Researcher: The surface to be covered belongs to an Immunity protein 35 domain-containing protein from Pseudomonas. It is a mixed patch of helix, strand and loop, and the binder is a helical minibinder of 91 residues.

Target sequence: MISFEESLDMVINHLSKSPMPLVITYSEGFPDGWLFCFNSKQYVETGDFSFQLVGNGPIFVDKDTGELHFFGTALPPKEYVEEYSLRKRDKK

Starting binder sequence: GEEGLSEEEKKKKLEEKIEQIAEKEIEKYGSEEATKEIERRAEQIKELLKKAESLEDIEKVIERQLLIADFESPDAKEFLEKIYKAVKELQ

The two are predicted to dock like this:
């Protein structure tokens, strides 16, 4: 299992590879891992909507595997996490 | 691209094209999840269009989303490219 801080560092490292600056705007803990939302740094700092990302889904870190999973935007983020956890249990 | 249209007329035409593009993308996929994802993307762009002063504002948003598409949203790339083309044609 990895810690929250380890998962946070992994997401920050992932976002740093983006061709534009991205920052985490929200995080939440779940039984199987942590969820992170993000947007462009310039949008967060200036409010200029021309820097606002659209359709950027959240990143989920599985605390058992340390793998990053990229969710969509069709569902509330919590529902994606629930679907992920169900599929994970079903593989056992 | 229709020359001589007002910015408001261009925004209305773009809104119509966004809906047409979304419908065609939905027809390509048979899943309810894909349908909802496409509808959400179209809705988000139309909401930004209400705030935009010109199509140039939307062009910049789409360009930035396309810049990171391979990194963040590769499944949205084709949809965004079609919207981008529509924006360019209307300017």
């Amino acid at each position: 299992m990895i810690s929250f801080e380890e998962s946070l560092d992994m997401v920050i490292n992932h976002l740093s590879k983006s061709p534009m600056p991205l920052v985490i705007t929200y995080s939440e803990g779940f039984p199987d891992g942590w969820l992170f939302c993000f947007n462009s740094k310039q949008y967060v700092e200036t409010g200029d909507f021309s820097f606002q990302l659209v359709g950027n889904g959240p990143i989920f870190v599985d605390k058992d595997t340390g793998e990053l999973h990229f969710f969509g935007t069709a569902l509330p983020p919590k529902e994606y996490v629930e679907e992920y956890s169900l599929r994970k249990r079903d593989k056992k | 691209g229709e020359e001589g249209l007002s910015e408001e007329e261009k925004k209305k035409k773009l809104e119509e094209k966004i809906e047409q593009i979304a419908e065609k993308e939905i027809e390509k996929y048979g899943s309810e999840e894909a349908t909802k994802e496409i509808e959400r993307r179209a809705e988000q762009i139309k909401e930004l269009l209400k705030k935009a002063e010109s199509l140039e504002d939307i062009e910049k948003v789409i360009e930035r989303q396309l810049l990171i598409a391979d990194f963040e949203s590769p499944d949205a790339k084709e949809f965004l490219e079609k919207i981008y083309k529509a924006v360019k044609e209307l300017q």

What does the binder meet there?

Modeller: Everything here, structures and outcomes alike, is computed; none of these binders has been made or tested, so binding effects are predictions. In the starting model, helix 3 of the binder runs over three areas of the target: a greasy one around Pro19 and Met20, the stretch from Phe49 to Val54, and the area near His14 and Lys17, where the binder's Phe71 sits. Helix 2 covers Phe49 and Val54 too, and its Glu37 hydrogen-bonds to the target's loop at Thr73 and Ala74.

Researcher: Take Leu48Phe + Arg64Asn first. Position 48 is on helix 2, and 64 is on helix 3. What happens?

Modeller: Predicted affinity increases by a large margin, so both edits enter the template. Phe48 keeps Leu48's contacts with the target's Phe49 and Val54 and adds Gln52. Asn64 gives up side-chain contact with Ser50 but still hydrogen-bonds to its backbone, beside Met20 and Phe51. Losing arginine's charge next to those two greasy residues may help, though the pair can't be separated.

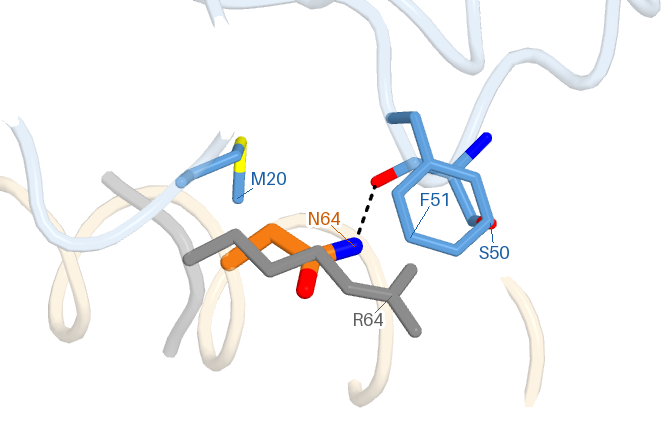
Close-up of Arg64Asn, with the old side chain gray, the new one orange, and the target's Met20, Ser50 and Phe51 blue. Here and below, any dashes link polar atoms that lie close in one sampled model; the text follows the consensus of the predictions, so the two can differ.

Researcher: With Phe48 and Asn64 in place, what does Asp57Gln + Gln65Thr do, both on helix 3?

Modeller: This mutant is expected to reduce affinity strongly, and the template stands. Gln65 hydrogen-bonds to the target's backbone at Gln52 and Val54; Thr65 keeps only the Val54 bond, perhaps because its side chain is shorter. Gln57 makes only slight contact with Phe49 and Ser50. The whole pose also shifts, and Glu37 loses much of its hold on Thr73, so the blame can't be assigned to one edit.

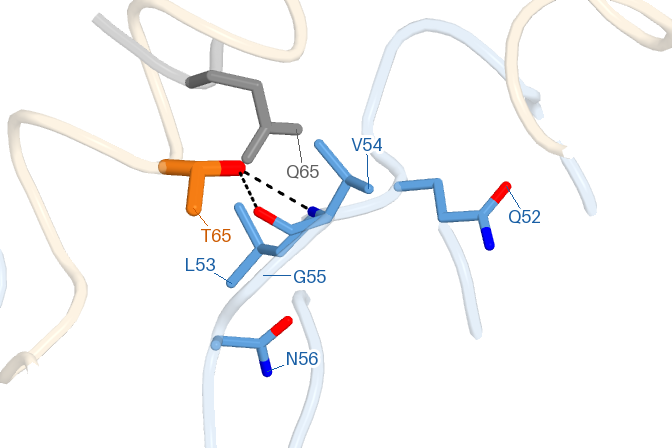
Close-up of Gln65Thr with the target's Gln52, Leu53, Val54, Gly55 and Asn56.

Researcher: Now a single edit, Ile68Asn, in the middle of helix 3. Does a polar side chain work there?

Modeller: The mutant is inferior by the score, plainly so, and Ile68 stays. Ile68 lies against the target's Met20, Leu22 and Leu53. Asn68 holds on to Leu53 and gains a hydrogen bond to Ser18, but loses Met20 and Leu22. A polar side chain is probably a poor match for such greasy surroundings.

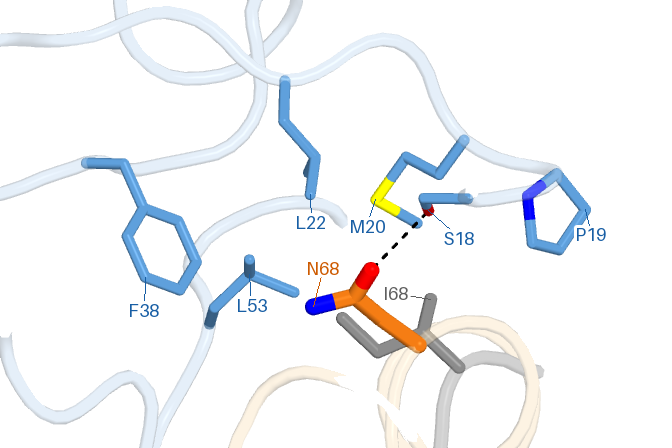
Close-up of Ile68Asn with the target's Ser18, Pro19, Met20, Leu22, Phe38 and Leu53.

Researcher: What about Lys60Arg + Gln65Ile + Phe71Thr, all on helix 3?

Modeller: The modelled interaction gets much weaker, and none of the three is kept. Phe71 covers the target's His14, Lys17, Ser18, Pro19 and Leu22, whereas Thr71 scarcely reaches the target at all, presumably for want of size. Ile65 keeps Leu53 but can't make the hydrogen bonds of Gln65. Arg60 does gain contact with Ser50. The three effects remain mixed.

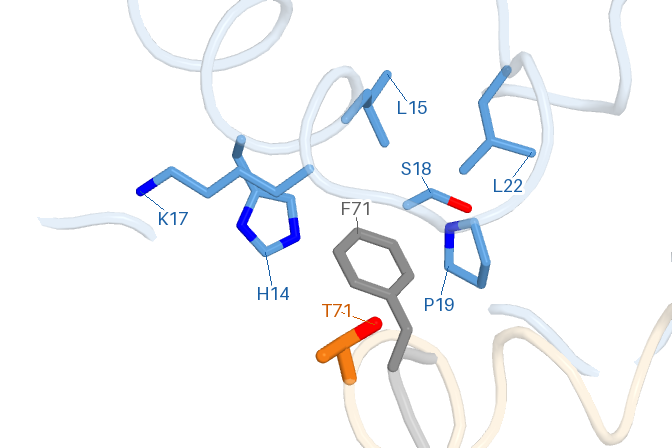
Close-up of Phe71Thr with the target's His14, Leu15, Lys17, Ser18, Pro19 and Leu22.

Researcher: Next is Arg40Phe + Gln44Glu on helix 2, with Leu67Met on helix 3. Is that any better?

Modeller: No, predicted affinity falls, and the template is unchanged. Yet the contacts hardly say why: Phe40 still touches the target's Thr73, Glu44 still touches Val54, and Met67 still covers Pro19 and Met20. The one recorded loss is Arg41's contact with Val54, which is thin evidence for a cause.

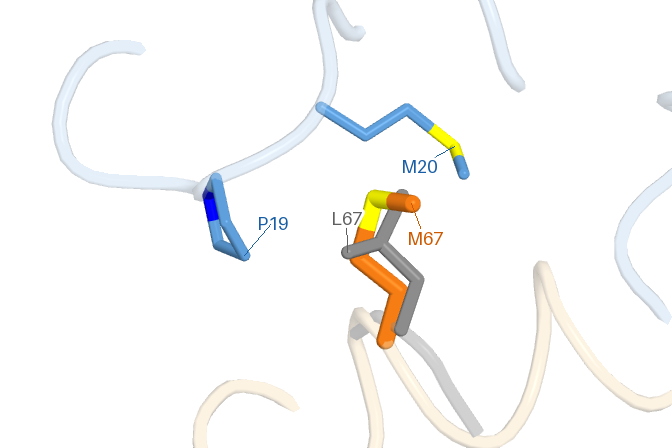
Close-up of Leu67Met with the target's Pro19 and Met20.

Researcher: Gln65Thr returns, now paired with Phe71Tyr. Could a tyrosine stand in for the phenylalanine?

Modeller: Predicted affinity drops sharply for this mutant, so Gln65 and Phe71 remain. The model doesn't settle on a reliable placement for it, so no new contacts can be read. What is at stake is clear from the template: Gln65's backbone hydrogen bonds and Phe71's broad contact from His14 to Leu22. Tyrosine keeps the ring but adds a polar hydroxyl, which may not suit that site; the threonine could equally be responsible.

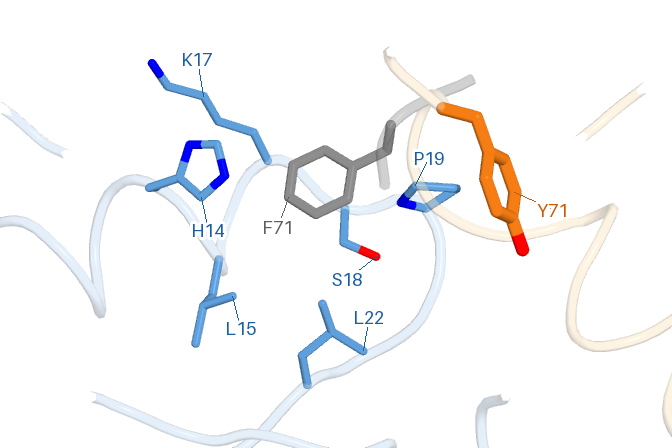
Close-up of Phe71Tyr, laid onto the earlier design's pose, with the target's His14, Leu15, Lys17, Ser18, Pro19 and Leu22.

Researcher: Suppose position 64 goes back to arginine: Asn64Arg + Phe71Gln + Leu90Ile, the last on helix 4.

Modeller: That is far inferior by the score, and the template holds. Arg64 reproduces Asn64's contacts, and position 90 doesn't touch the target in either version. The visible loss is at 71, where Gln71 hydrogen-bonds to the backbone of the target's His14 but no longer covers Ser18, Pro19 or Leu22. A polar chain probably replaces that greasy contact poorly, although arginine's return may also count.

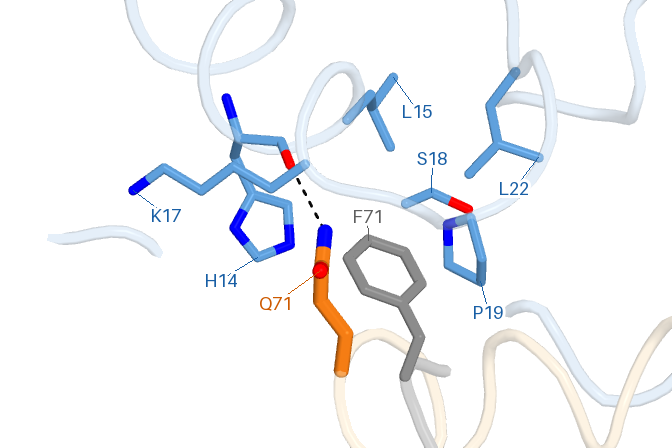
Close-up of Phe71Gln with the target's His14, Leu15, Lys17, Ser18, Pro19 and Leu22.

Researcher: Try Arg41His on helix 2 with Leu67Ala on helix 3.

Modeller: The mutant is expected to reduce affinity greatly, so neither edit is carried forward. Leu67 rests on the target's Pro19 and Met20; Ala67 is probably too small to do more than graze them. His41 loses Arg41's contact with Val54, and Glu37 gives up its hydrogen bonds to Thr73. The share of each edit is unknown.

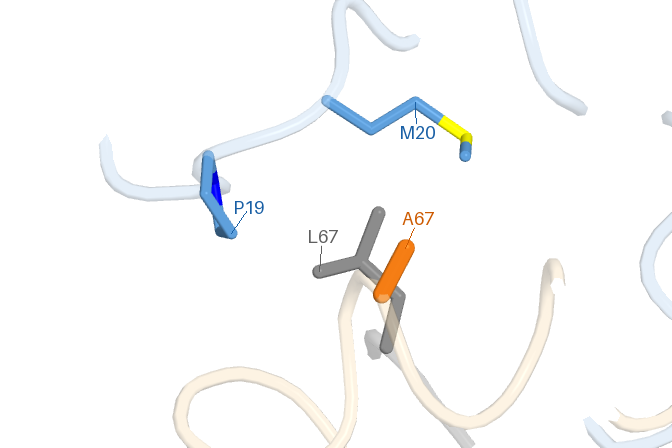
Close-up of Leu67Ala with the target's Pro19 and Met20.

Researcher: And Arg41Lys + Phe48Glu on helix 2, with Asn64Thr on helix 3?

Modeller: Predicted affinity decreases by a wide margin, and the template is kept. The predicted placement is too uncertain to give contacts for the new side chains. In the template, Phe48 sits against the target's Phe49, Gln52 and Val54, and a charged glutamate is a likely misfit beside Phe49 and Val54. Still, three edits came together, and any of them may contribute.

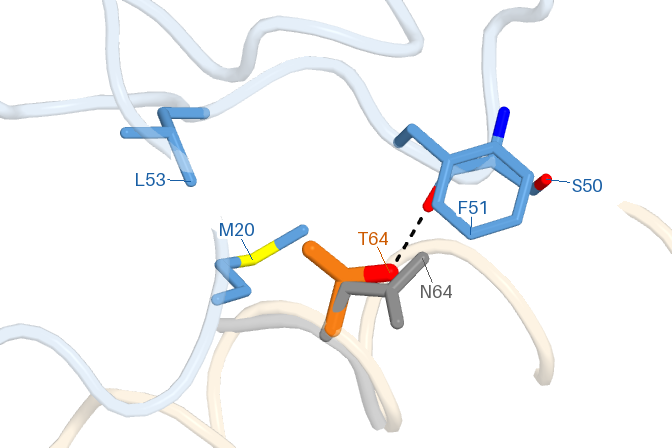
Close-up of Asn64Thr with the target's Met20, Ser50, Phe51 and Leu53.

Researcher: What if the changes are conservative: Glu37Asp on helix 2 and Ile68Leu on helix 3?

Modeller: Conservative or not, they make the modelled interaction much weaker, and both are dropped. Glu37 touches the target's Gly72, Thr73 and Ala74 and hydrogen-bonds to Thr73, Ala74 and Tyr80. Asp37 keeps a single bond, to Thr73, perhaps because it is shorter. Leu68 trades Leu22 for Pro19 while holding Met20 and Leu53, so the loss looks heavier at 37, without proof.

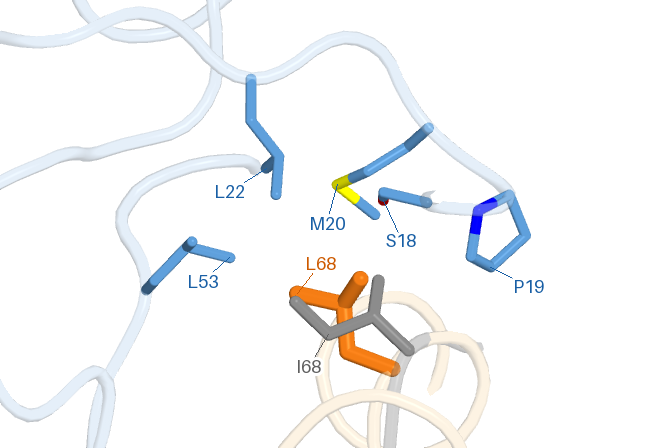
Close-up of Ile68Leu with the target's Ser18, Pro19, Met20, Leu22 and Leu53.

Researcher: Glu25Val is on helix 1, away from the target. Does it matter?

Modeller: It does: predicted affinity falls steeply from this one edit, and Glu25 stays. Glu25 has no steady contact with the target, and the mutant has no dependable pose to examine. Contacts therefore can't explain the result. An effect on the binder's own fold is possible, but nothing here shows it.

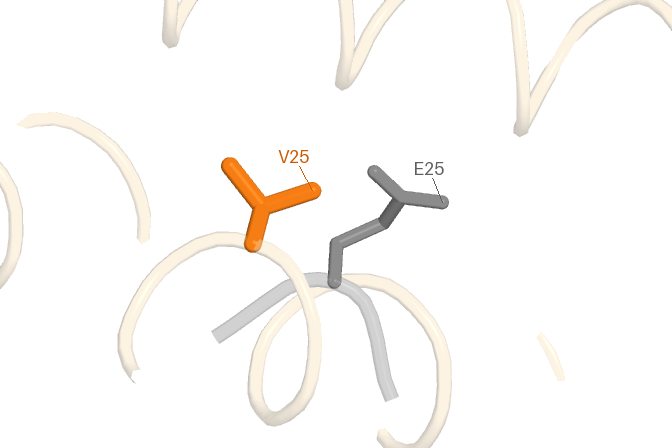
Close-up of Glu25Val, with no target residue close enough to be drawn.

Researcher: Glu37Asp again, this time with Arg40Asp, its neighbour on helix 2?

Modeller: Once more the mutant is far inferior by the score, and the template doesn't change. Asp37 has no steady contact left. Asp40 partly fills in, with hydrogen bonds to the target's Thr73 and to the backbone of Ala74, but the prediction doesn't treat that as a fair exchange. Aspartate at 37 may simply be too short, though Arg40's loss is mixed in.

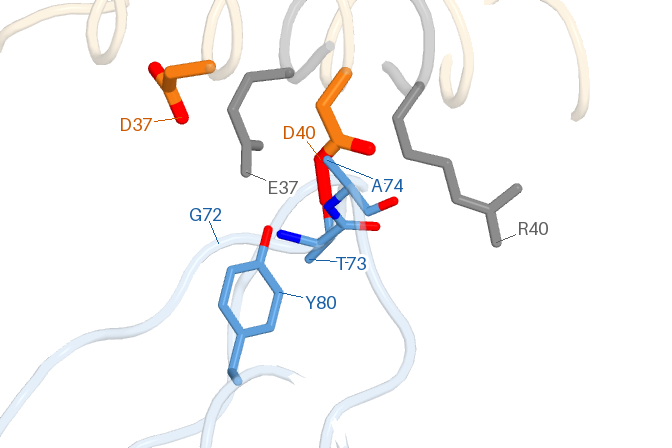
Close-up of Glu37Asp + Arg40Asp with the target's Gly72, Thr73, Ala74 and Tyr80.

Researcher: Then test position 37 alone, with the charge reversed: Glu37Arg.

Modeller: Predicted affinity again drops by a large amount, and here the edit stands alone. Arg37 touches only the target's Ala74; the contacts with Gly72 and Thr73 and every hydrogen bond from this position are gone. A positive side chain probably can't replace the acid group in that bonding pattern. Glu37 is retained.

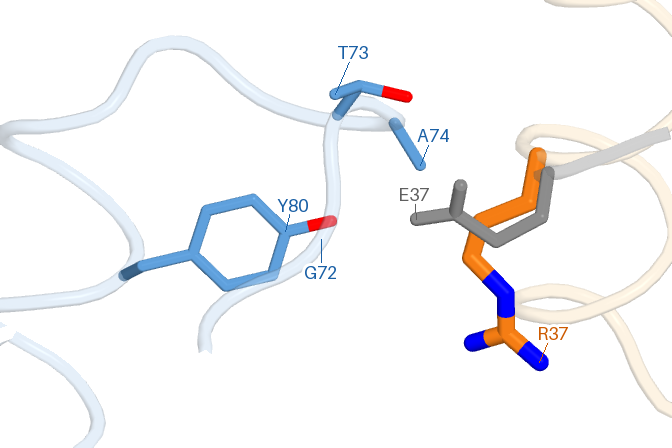
Close-up of Glu37Arg with the target's Gly72, Thr73, Ala74 and Tyr80.

Researcher: Now Glu33Arg on helix 2, with Asp57Gln and Val61Leu on helix 3. Gln57 has appeared before, in other company.

Modeller: This mutant is superior by the score, a clear gain, and all three edits join the template. Arg33 touches the target's Ala74 and forms a salt bridge with Glu83, a natural match of opposite charges, where Glu33 had no steady contact. Gln57 now lies on Phe49, and its own backbone hydrogen-bonds to Ser50. Leu61 keeps Ser50 but loses Phe49. Which edit matters most is unresolved.

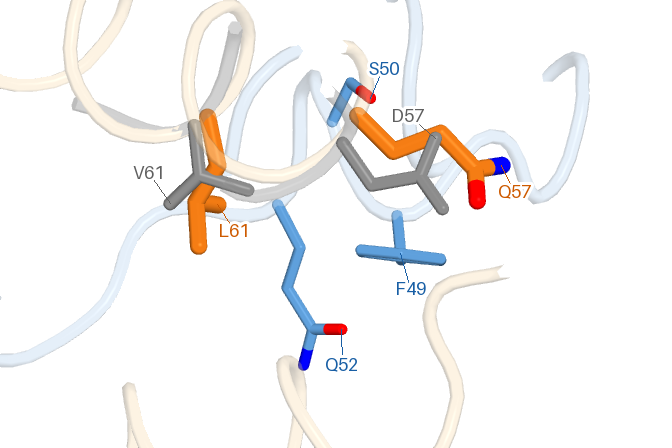
Close-up of Val61Leu + Asp57Gln with the target's Phe49, Ser50 and Gln52.

Researcher: From this new template, does Phe48Met + Gln57Trp add anything?

Modeller: It is expected to reduce affinity, so Phe48 and Gln57 stay. Met48 touches the same three target residues as Phe48. Trp57 contacts Phe49 and Ser50, but the backbone hydrogen bond to Ser50 is gone, and Gln65 loses Val54. Tryptophan's bulk may disturb the fit, but the two edits can't be told apart.

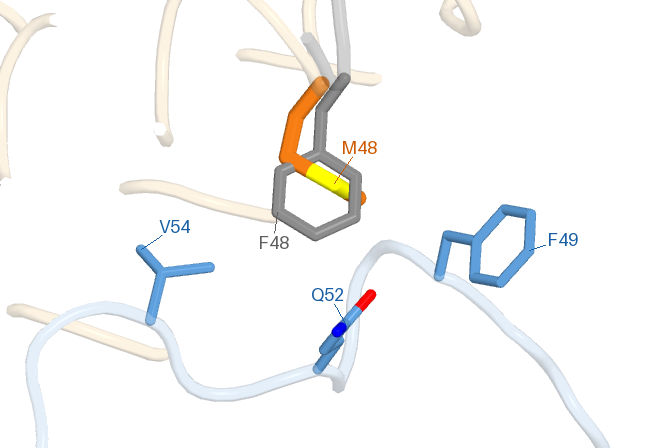
Close-up of Phe48Met with the target's Phe49, Gln52 and Val54.

Researcher: How about Ile58Ser + Asn64Asp, both on helix 3?

Modeller: Predicted affinity declines, and the template remains. Asp64 loses the hydrogen bond to the target's Ser50 backbone and only brushes its surroundings; a negative charge in place of a neutral amide may be the reason. Ser58 makes no steady contact, but Ile58 made little. Arg33 and Lys36 also lose Ala74, so the damage isn't confined to one spot.

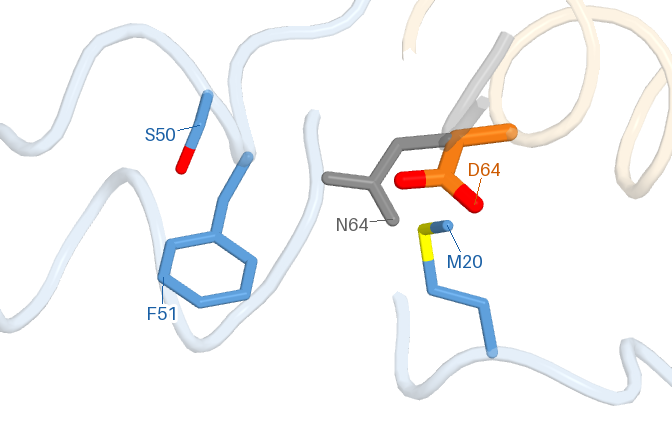
Close-up of Asn64Asp with the target's Met20, Ser50 and Phe51.

Researcher: And Arg33Glu on helix 2, with Leu61Phe + Gln65Glu on helix 3?

Modeller: The modelled interaction weakens, and all three are set aside. Glu33 has no steady contact, as expected when an acid replaces the base that pairs with the target's Glu83. Phe61 swaps Ser50 for Val54. Glu65 hydrogen-bonds to the backbone of Val54 and Gly55 instead of Gln52, and no longer covers Leu53. The decline belongs to the set.

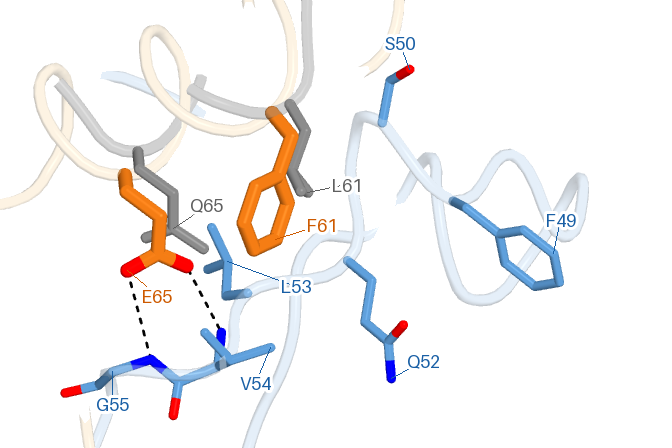
Close-up of Gln65Glu + Leu61Phe with the target's Phe49, Ser50, Gln52, Leu53, Val54 and Gly55.

Researcher: Consider Glu37Lys on helix 2 with Lys60Glu + Leu61Met on helix 3.

Modeller: This one is inferior by the score, and the template carries on unaltered. Lys37 only skims the target's Thr73 and Ala74, with none of Glu37's hydrogen bonds, in line with a need for an acid there. Glu60 sits near the target's Asp48, a pairing of like charges. Met61 still touches Ser50. At least two of the edits could be at fault.

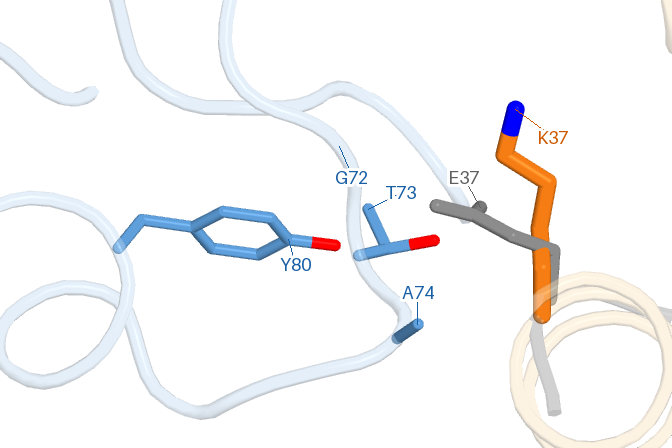
Close-up of Glu37Lys with the target's Gly72, Thr73, Ala74 and Tyr80.

Researcher: Last time position 48 was changed, it became methionine. What does Phe48Leu do alone, restoring the starting residue?

Modeller: Predicted affinity rises clearly, and Leu48 enters the template. It touches the same target residues as Phe48: Phe49, Gln52 and Val54. Around it, the binder's Ala52, Ile58 and Leu61 all gain contact with Phe49, while Gln65 loses Val54. The smaller leucine may leave its neighbours more room at Phe49.

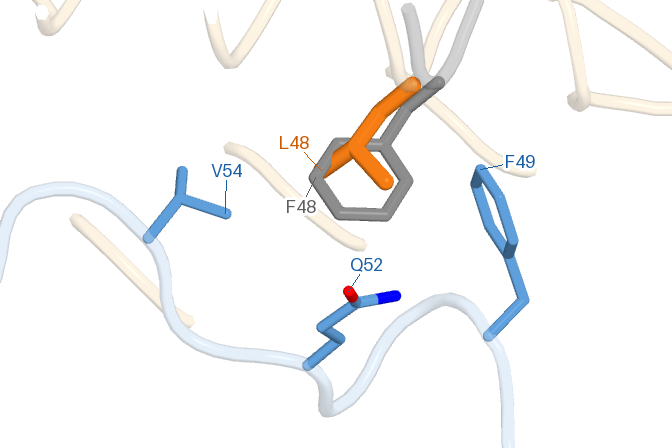
Close-up of Phe48Leu with the target's Phe49, Gln52 and Val54.

Researcher: Which design is the overall best, then?

Modeller: This last one. It differs from the start by Glu33Arg, Asp57Gln, Val61Leu and Arg64Asn, with Leu48 back in place, and its predicted affinity is far higher than the starting design's.

Best binder sequence: GEEGLSEEEKKKKLEEKIEQIAEKEIEKYGSERATKEIERRAEQIKELLKKAESLEQIEKLIENQLLIADFESPDAKEFLEKIYKAVKELQ

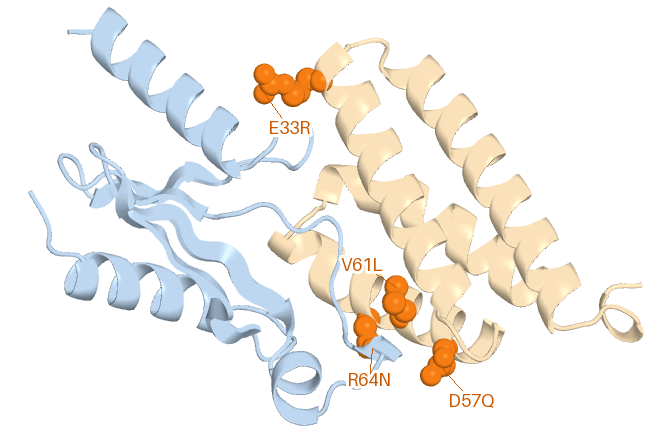
The whole final complex, with the target pale blue, the binder pale orange, and the side chains that differ from the start as orange spheres.

Researcher: What does this target want from a binder?

Modeller: The predictions favor a long acid at 37, facing the target's Thr73 and Ala74. Arginine alone fails badly there, and aspartate and lysine also lose, in mixed company. Near Glu83, they favor a positive residue at 33, though it was only tested in sets.

Over Pro19, Met20 and Leu53, greasy side chains look best: leucine at 67 and isoleucine at 68. Asparagine at 68 is a loss by itself; alanine at 67 fails alongside another edit. Position 71 seems to need phenylalanine, since threonine, tyrosine and glutamine all appear in much weaker mutants, though never alone.

Around Phe49, leucine at 48 is favored over phenylalanine in the final setting, and glutamate there is best avoided. Leucine at 61 and glutamine at 57 belong to a winning set, but glutamine also appears in a losing one, so its value depends on context. At 64, asparagine is the safest choice, and at 65, glutamine; every replacement tried from those two loses, always with other edits present.

Finally, a residue that doesn't touch the target isn't free to change: Glu25Val alone costs a great deal, for reasons the contacts don't reveal.